Researcher: The target is large ribosomal subunit protein uL22c, from Mesangiospermae.

Target sequence: MKKNENSDREAKVLAQHICMSVFKTRRVLDQIRGRSYDETLMILELMPYWTSYPILRLVYSAAANASHNMGLNKADLVISKAEVNRGAIVKKLRPRARGRGYLIKKTTCHISIFLKEESKS

Starting minibinder: DEDNPADDGQYPPQGRRLIRRIRRALRRAKRTLSRRDLGAAHRALARAYQSGFVSFQKVLRLFRRFRRIRRRINQ

Modelled complex:
Amino acid sequence: MKKNENSDREAKVLAQHICMSVFKTRRVLDQIRGRSYDETLMILELMPYWTSYPILRLVYSAAANASHNMGLNKADLVISKAEVNRGAIVKKLRPRARGRGYLIKKTTCHISIFLKEESKS
Amino acid sequence: DEDNPADDGQYPPQGRRLIRRIRRALRRAKRTLSRRDLGAAHRALARAYQSGFVSFQKVLRLFRRFRRIRRRINQ
């Protein structure tokens, strides 16, 4: 019966199993949430954190997909949601001289970014 | 929008100094079209962004000049 017209064209992108700290990633996402696509790219380029690079690529890819697959104008896109969740722990074997290794555990996260067209007034 | 020097008076001395450094670095990068000078302009912009003394929108206006210069260097 009812249709939700204000969210009918929204691009979603997921990045799973990213070896990045949830806490550090959330800090980056907090800086871009609610901002235009163009401002988001500039913010991510200005940050001193290495964690901003995977997020930059994700946003860039999402906007390209929205433009190519959905016909959305990149200039009108806004970051409507930006979320990070803890993922599985990845175990890595770290080799040592003399042939013995040891196991380390690395946390992973899952990143969700939503882009939508900003309403023109 | 473009950077407007008339707006500079609203910033404290630390902010005005940062803005001046950005403009100087951008002018040099535009003149030389070198990756080294582009990098210096980028670092000046990042410093201002992180400082808290320059408004977000001011940094973005100056960053648009940076992007124009970068496009020329990459062409």
């Amino acid at each position: 019966m009812k249709k939700n017209e204000n969210s009918d064209r929204e691009a979603k992108v997921l990045a799973q199993h990213i070896c990045m700290s949830v806490f550090k990633t959330r800090r980056v996402l907090d800086q871009i949430r609610g901002r235009s696509y163009d401002e988001t790219l500039m913010i991510l380029e200005l940050m001193p954190y290495w964690t901003s690079y995977p997020i930059l690529r994700l946003v860039y890819s999402a906007a390209a997909n929205a433009s190519h697959n959905m016909g959305l104008n990149k200039a009108d896109l806004v970051i409507s949601k930006a979320e990070v969740n803890r993922g599985a722990i990845v175990k890595k074997l770290r080799p040592r001289a003399r042939g013995r290794g040891y196991l380390i555990k690395k946390t992973t996260c899952h990143i969700s970014i939503f882009l939508k067209e900003e309403s023109k007034s | 929008d473009e950077d407007n020097p008339a707006d500079d008076g609203q910033y404290p001395p630390q902010g005005r100094r940062l803005i001046r450094r950005i403009r100087r670095a951008l002018r040099r990068a535009k003149r030389t079209l070198s990756r080294r000078d582009l990098g210096a302009a980028h670092r000046a912009l990042a410093r201002a962004y992180q400082s808290g003394f320059v408004s977000f929108q001011k940094v973005l206006r100056l960053f648009r000049r940076f992007r124009r210069i970068r496009r020329r260097i990459n062409q």

Modeller: All the complex structures here are computed, and each effect on binding is inferred from those models, not measured.

Researcher: What does Gln10Leu + Asn74Asp do to the binder in round 1?

Modeller: Predicted affinity is essentially unchanged, so the starting design stays as the reference, the best so far. Neither loop position 10 nor position 74 in helix 3 has a lasting contact with the target, before or after. Binder Tyr49 gains a hydrogen bond to target Gln31, without evident benefit.

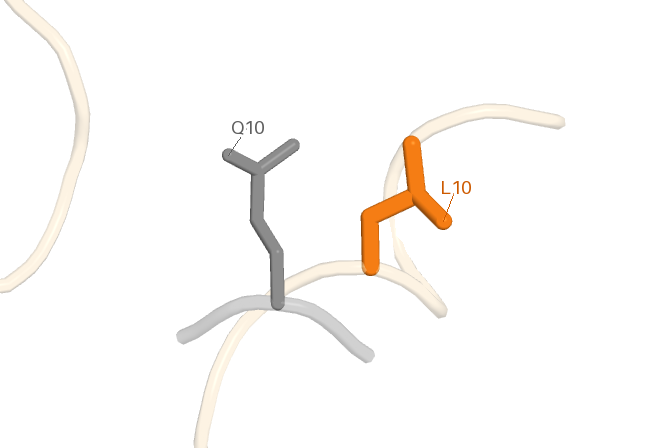
Gln10Leu has no target residue near enough to draw; close-ups show the old side chain in gray, the new in orange and target residues in blue. Each close-up shows one of several predicted models, with close polar atoms joined by dashes; the discussion ignores those that don't recur across predictions.

Researcher: And Leu45Pro, in helix 2?

Modeller: That edit is expected to reduce affinity. Either side chain only grazes target Leu46, but binder Tyr49 loses its contact with that residue. Proline may distort the helix and displace the tyrosine one turn along.

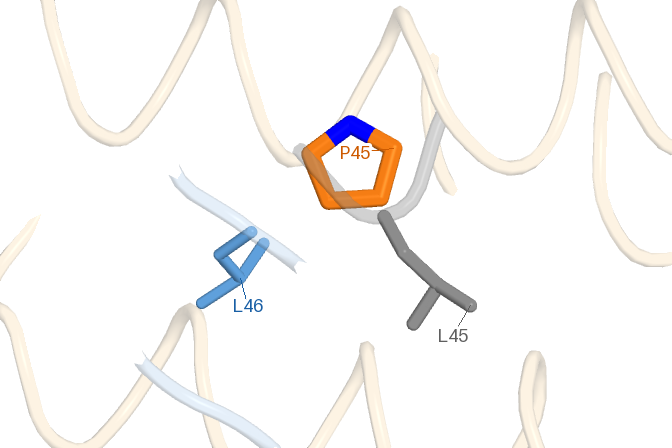
Leu45Pro beside target Leu46.

Researcher: What about Arg70Glu, in helix 3?

Modeller: Predicted affinity falls sharply. Arg70 forms a salt bridge with target Glu45, whereas the variant has no reliable placement on the target. Turning an attraction into repulsion between carboxylates is the likely cause.

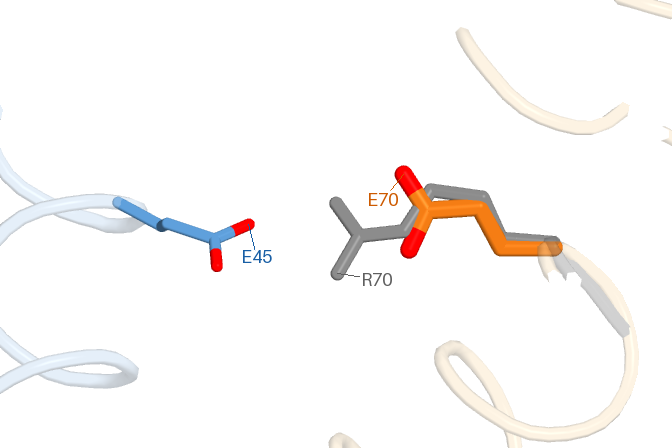
Arg70Glu, overlaid on the reference pose, with target Glu45.

Researcher: Round 4 is Phe63Met, in the same helix.

Modeller: It is predicted to be harmful. Methionine touches target Met42, Glu45 and Leu46 just as phenylalanine does, so the contacts don't explain the loss. A broad, rigid ring may fill this site better than a flexible chain.

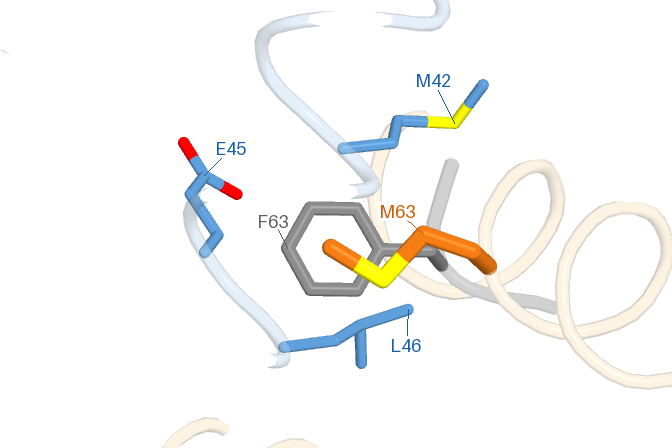
Phe63Met with target Met42, Glu45 and Leu46.

Researcher: How does Phe56Trp + Arg64Val fare?

Modeller: Predicted affinity falls. Both sit in helix 3, where Phe56 rests against target Arg35 and Ile43, and the larger tryptophan keeps only Arg35. The short valine also gives up Arg64's contact with target Met42. Either loss could matter.

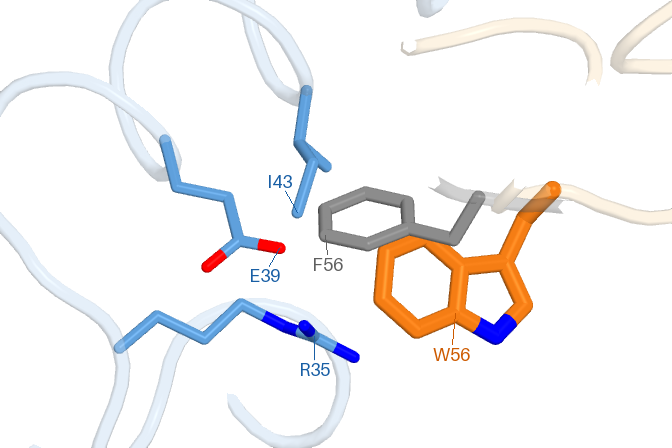
Phe56Trp with target Arg35, Glu39 and Ile43.

Researcher: What happens with Phe63Asn?

Modeller: It is expected to reduce affinity greatly, and no dependable complex emerges. Small, polar asparagine is probably a poor cover for target Met42 and Leu46. Alongside the milder loss with methionine, this suggests that binder position 63 needs hydrophobic bulk.

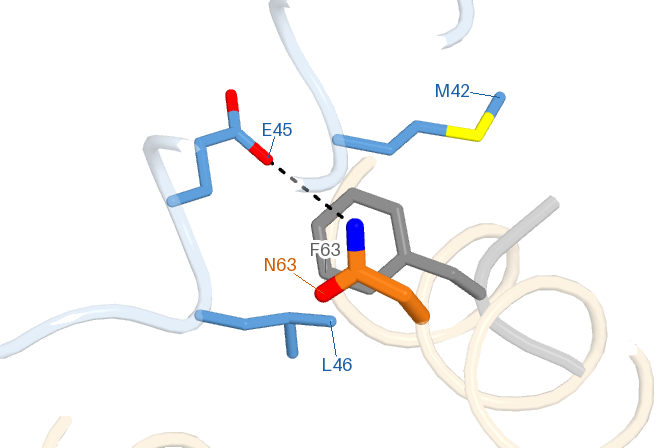
Phe63Asn with target Met42, Glu45 and Leu46.

Researcher: Round 7 is Gln50Met + Phe56Tyr.

Modeller: Predicted affinity rises substantially, and this becomes the reference. In helix 2, Met50 lies against target Pro48, as glutamine does. Tyr56 trades phenylalanine's contacts with target Arg35 and Ile43 for Glu39 and Met42, and hydrogen-bonds to Glu39, a natural partner for its hydroxyl.

Elsewhere, binder His42 and Leu45 settle onto target Leu46, and binder Tyr49 reaches target Met42, which binder Arg64 and Arg67 leave. The new hydrogen bond may drive this rearrangement, though this round cannot separate the edits.

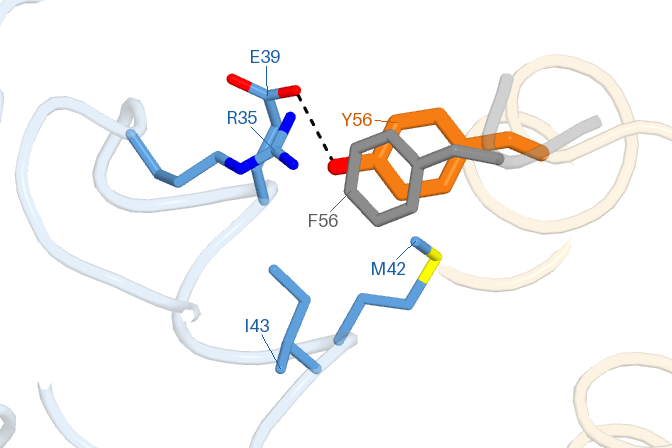
Phe56Tyr among target Arg35, Glu39, Met42 and Ile43.

Researcher: From that reference, what does Glu2Asp + Tyr56Phe do?

Modeller: The pair is predicted to be very harmful. Phe56 cannot hydrogen-bond to target Glu39 and returns to Arg35 and Ile43, while the packing just gained by binder His42, Leu45 and Tyr49 disappears. Loop position 2 has no persistent target contact either way, so the missing hydroxyl is the likelier cause.

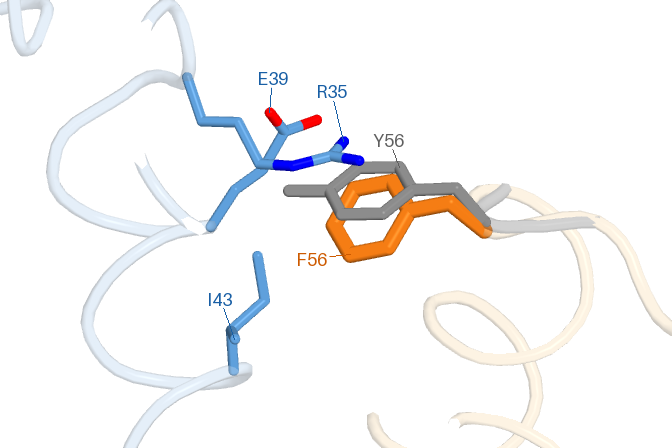
Tyr56Phe with target Arg35, Glu39 and Ile43, the earlier binder overlaid on the new pose.

Researcher: And Tyr49Phe, in helix 2?

Modeller: Predicted affinity falls. The ring stays on target Leu46 but exchanges Met42 for Ile43, and binder Tyr56 loses both its hydrogen bond and its packing with target Glu39. Tyr49's hydroxyl may help position the neighbouring side chains indirectly.

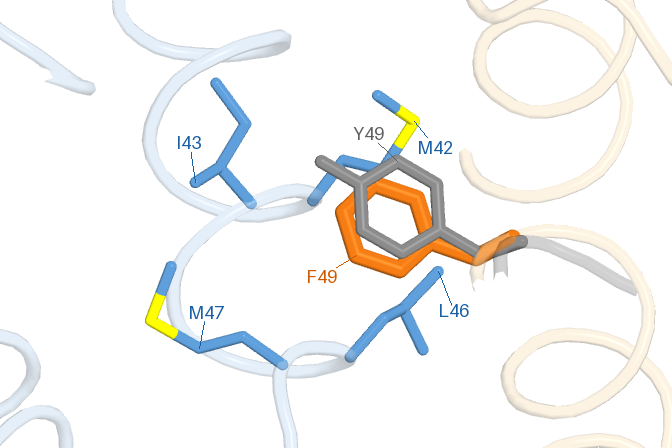
Tyr49Phe with target Met42, Ile43, Leu46 and Met47.

Researcher: Round 10 is Leu45Trp.

Modeller: This is expected to reduce affinity severely. In the reference, binder Leu45 nestles against target Leu46, but with tryptophan the binder has no convincing bound arrangement. The indole is probably too large for the space.

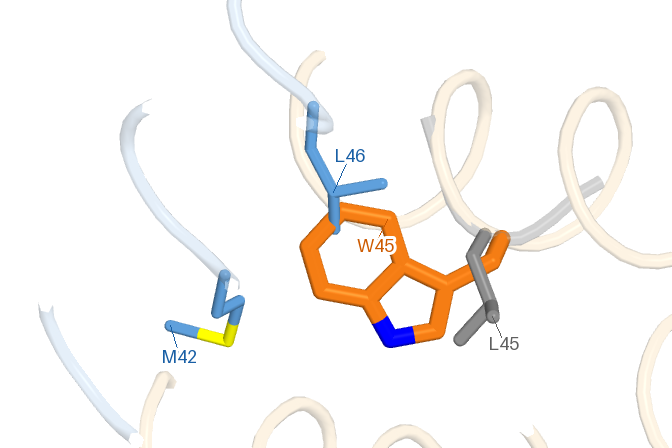
Leu45Trp, overlaid on the reference pose, with target Met42 and Leu46.

Researcher: What about Leu45Ile + Val59Phe?

Modeller: Predicted affinity falls steeply. Leu45 normally meets target Leu46, and Val59, in helix 3, meets target Met42. The variant cannot be placed with confidence. Isoleucine's branching near the backbone or phenylalanine's bulk could each spoil a close fit.

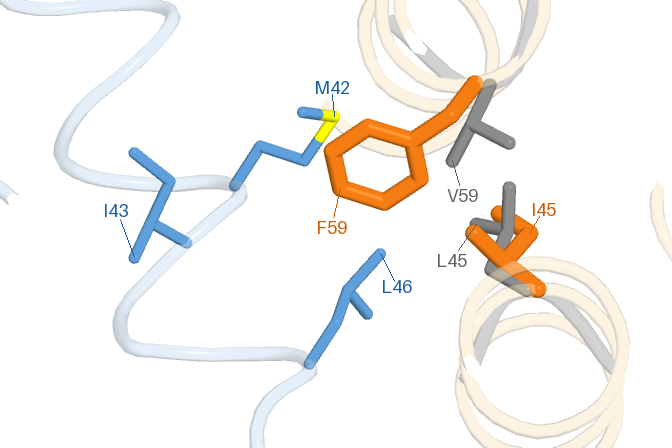
Leu45Ile + Val59Phe, overlaid on the reference pose, with target Met42, Ile43 and Leu46.

Researcher: And Leu45Phe?

Modeller: It is predicted to be strongly harmful. Leucine's contact with target Leu46 gives way to a complex too uncertain to interpret. As with tryptophan, shape seems to matter here beyond hydrophobicity.

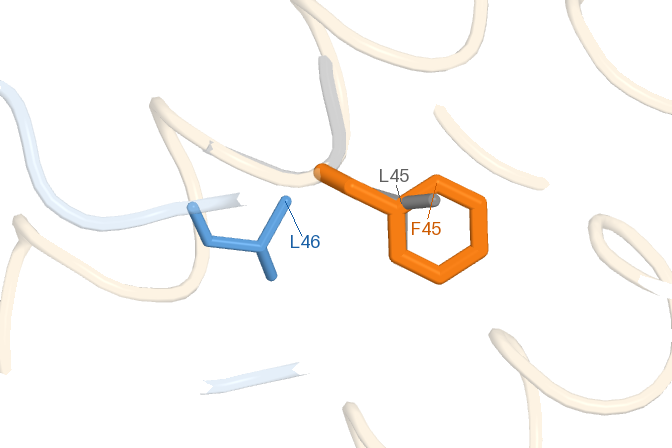
Leu45Phe, overlaid on the reference pose, beside target Leu46.

Researcher: Round 13 is Tyr56Glu + Phe66Glu, both in helix 3.

Modeller: Together they are expected to reduce affinity. Glu56 gains a salt bridge to target Arg35, but loses the ring's packing and puts a negative charge near target Glu39. Glu66 lacks Phe66's glancing contact with target Glu45. Binder His42 and Leu45 also come off target Leu46, and binder Tyr49 off target Met42. The salt bridge apparently cannot repay these losses.

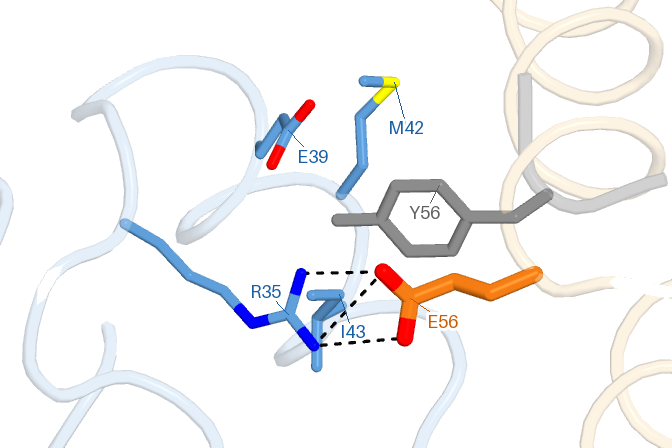
Tyr56Glu among target Arg35, Glu39, Met42 and Ile43.

Researcher: How about Val59Leu + Leu60Tyr, neighbours in that helix?

Modeller: Predicted affinity falls. Leu59 still touches target Met42. Tyr60 keeps leucine's contacts with target Asp38 and Met42 and adds a hydrogen bond to Asp38, but leaves Glu39. Binder Tyr56 shifts toward target Arg35, losing its Glu39 hydrogen bond and Met42 contact. The added bulk may crowd it out.

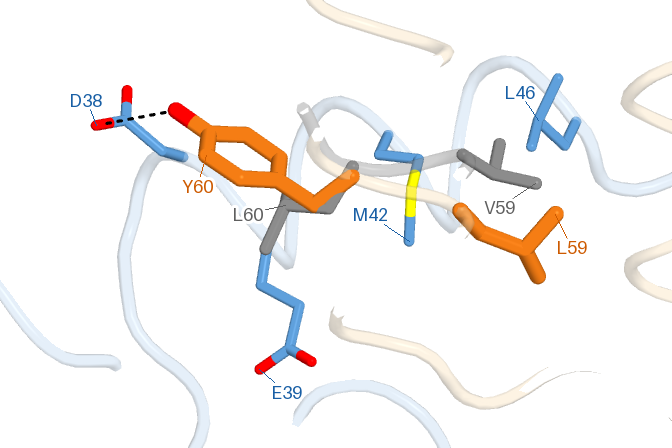
Val59Leu + Leu60Tyr with target Asp38, Glu39, Met42 and Leu46.

Researcher: What does Tyr56Trp + Arg67Tyr do?

Modeller: It is predicted to be very harmful, leaving no trustworthy model of the complex. Tryptophan lacks the hydroxyl that bonds to target Glu39. Arg67, in helix 3, touches target Leu41 and forms a salt bridge with Asp38, which neutral tyrosine cannot reproduce. Either edit could be responsible.

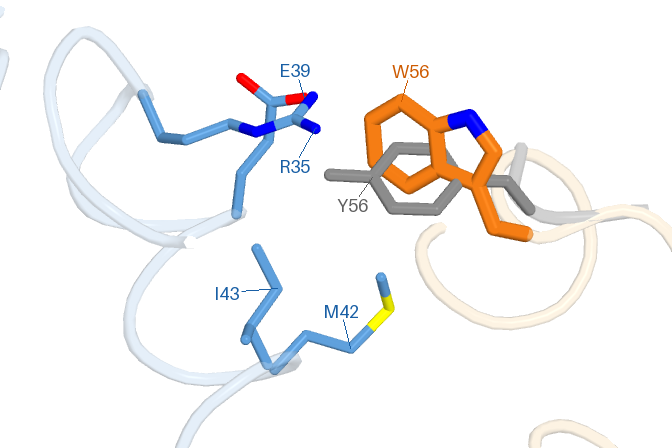
Tyr56Trp, overlaid on the reference pose, with target Arg35, Glu39, Met42 and Ile43.

Researcher: Round 16 is Met50Gln.

Modeller: That is expected to enhance affinity, and it becomes the reference. Glutamine keeps the contact with target Pro48, and its amide adds a hydrogen bond to the backbone of target Leu46. Binder His42 also gains packing and a hydrogen bond with target Glu45. Since this restores the starting residue, the gain in round 7 traces to Phe56Tyr.

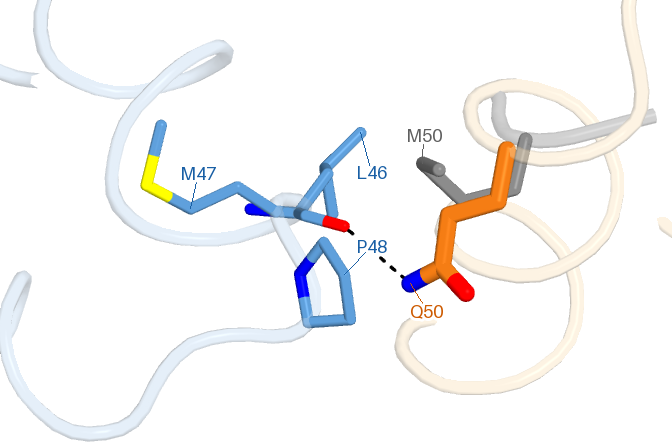
Met50Gln with target Leu46, Met47 and Pro48.

Researcher: From there, what about Gln50Met + Arg64Glu?

Modeller: Predicted affinity falls sharply, and the binder's placement becomes uncertain. Methionine removes the amide that bonds to the target backbone, yet the previous reference tolerates it. That implicates Glu64, which probably repels target Asp38, the salt-bridge partner of Arg64 in the current reference.

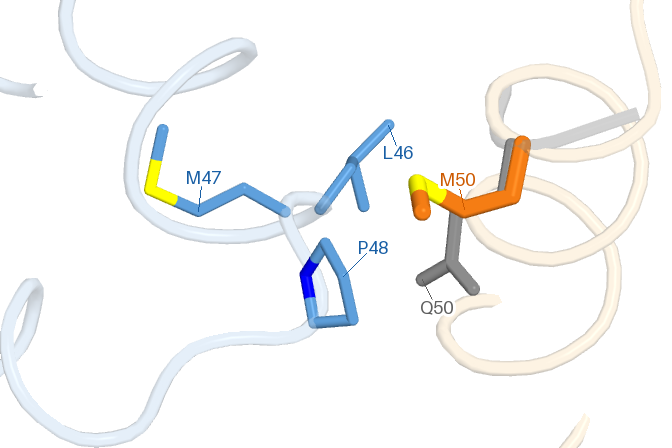
Gln50Met, overlaid on the reference pose, with target Leu46, Met47 and Pro48.

Researcher: And Val59Phe alone?

Modeller: It is expected to reduce affinity greatly. Valine fits against target Met42, whereas phenylalanine yields no credible bound structure, presumably through crowding. This edit could account for round 11, so the effect of Leu45Ile remains unknown.

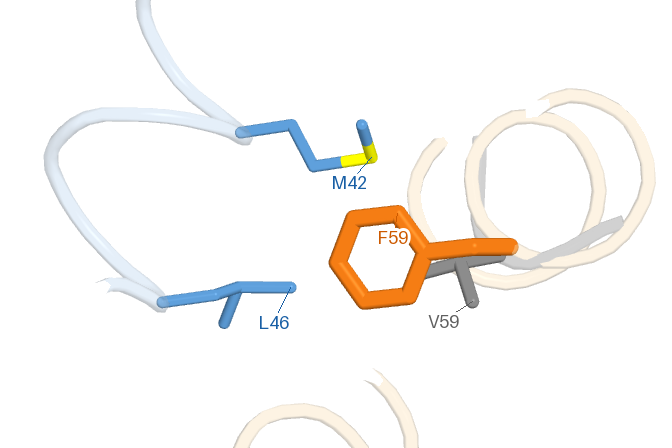
Val59Phe, overlaid on the reference pose, with target Met42 and Leu46.

Researcher: Which design is best overall?

Modeller: The reference from round 16, whose only net edit is Phe56Tyr. Its interface is modelled with confidence, and its predicted affinity is far above the starting design's.

Final sequence: DEDNPADDGQYPPQGRRLIRRIRRALRRAKRTLSRRDLGAAHRALARAYQSGFVSYQKVLRLFRRFRRIRRRINQ

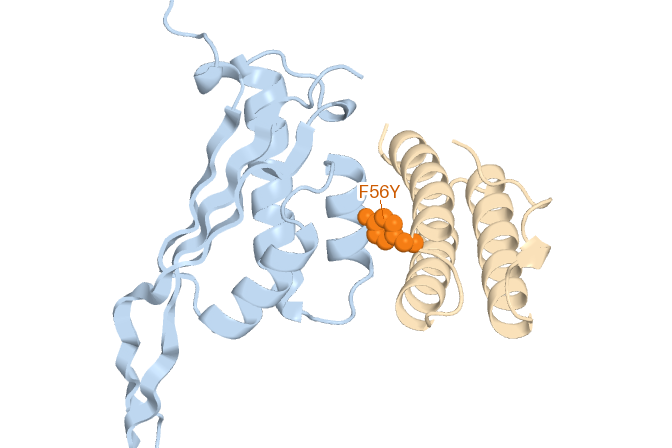
The final complex, with the target in pale blue, the binder in pale orange and the Phe56Tyr side chain as orange spheres.

Researcher: So what does this target want from a binder?

Modeller: The predictions favor closely fitted hydrophobic cover for target Met42 and Leu46, supplied by binder Leu45, Ala46 and Tyr49 in helix 2 and Tyr56, Val59, Leu60 and Phe63 in helix 3. Tyrosine at 56 stands out, combining packing with a hydrogen bond to target Glu39. Around that patch they favor polar partners: binder Gln50 for the target's Leu46 backbone, His42 and Arg70 for target Glu45, and Arg64 for target Asp38.

On the binder, they disfavor aromatic bulk at 45 or 59, proline at 45, methionine or asparagine at 63, loss of the hydroxyl at 49 or 56, and negative charge at 64 or 70. The preferences for Leu60 and Arg67 are less certain, since those positions change only alongside other edits.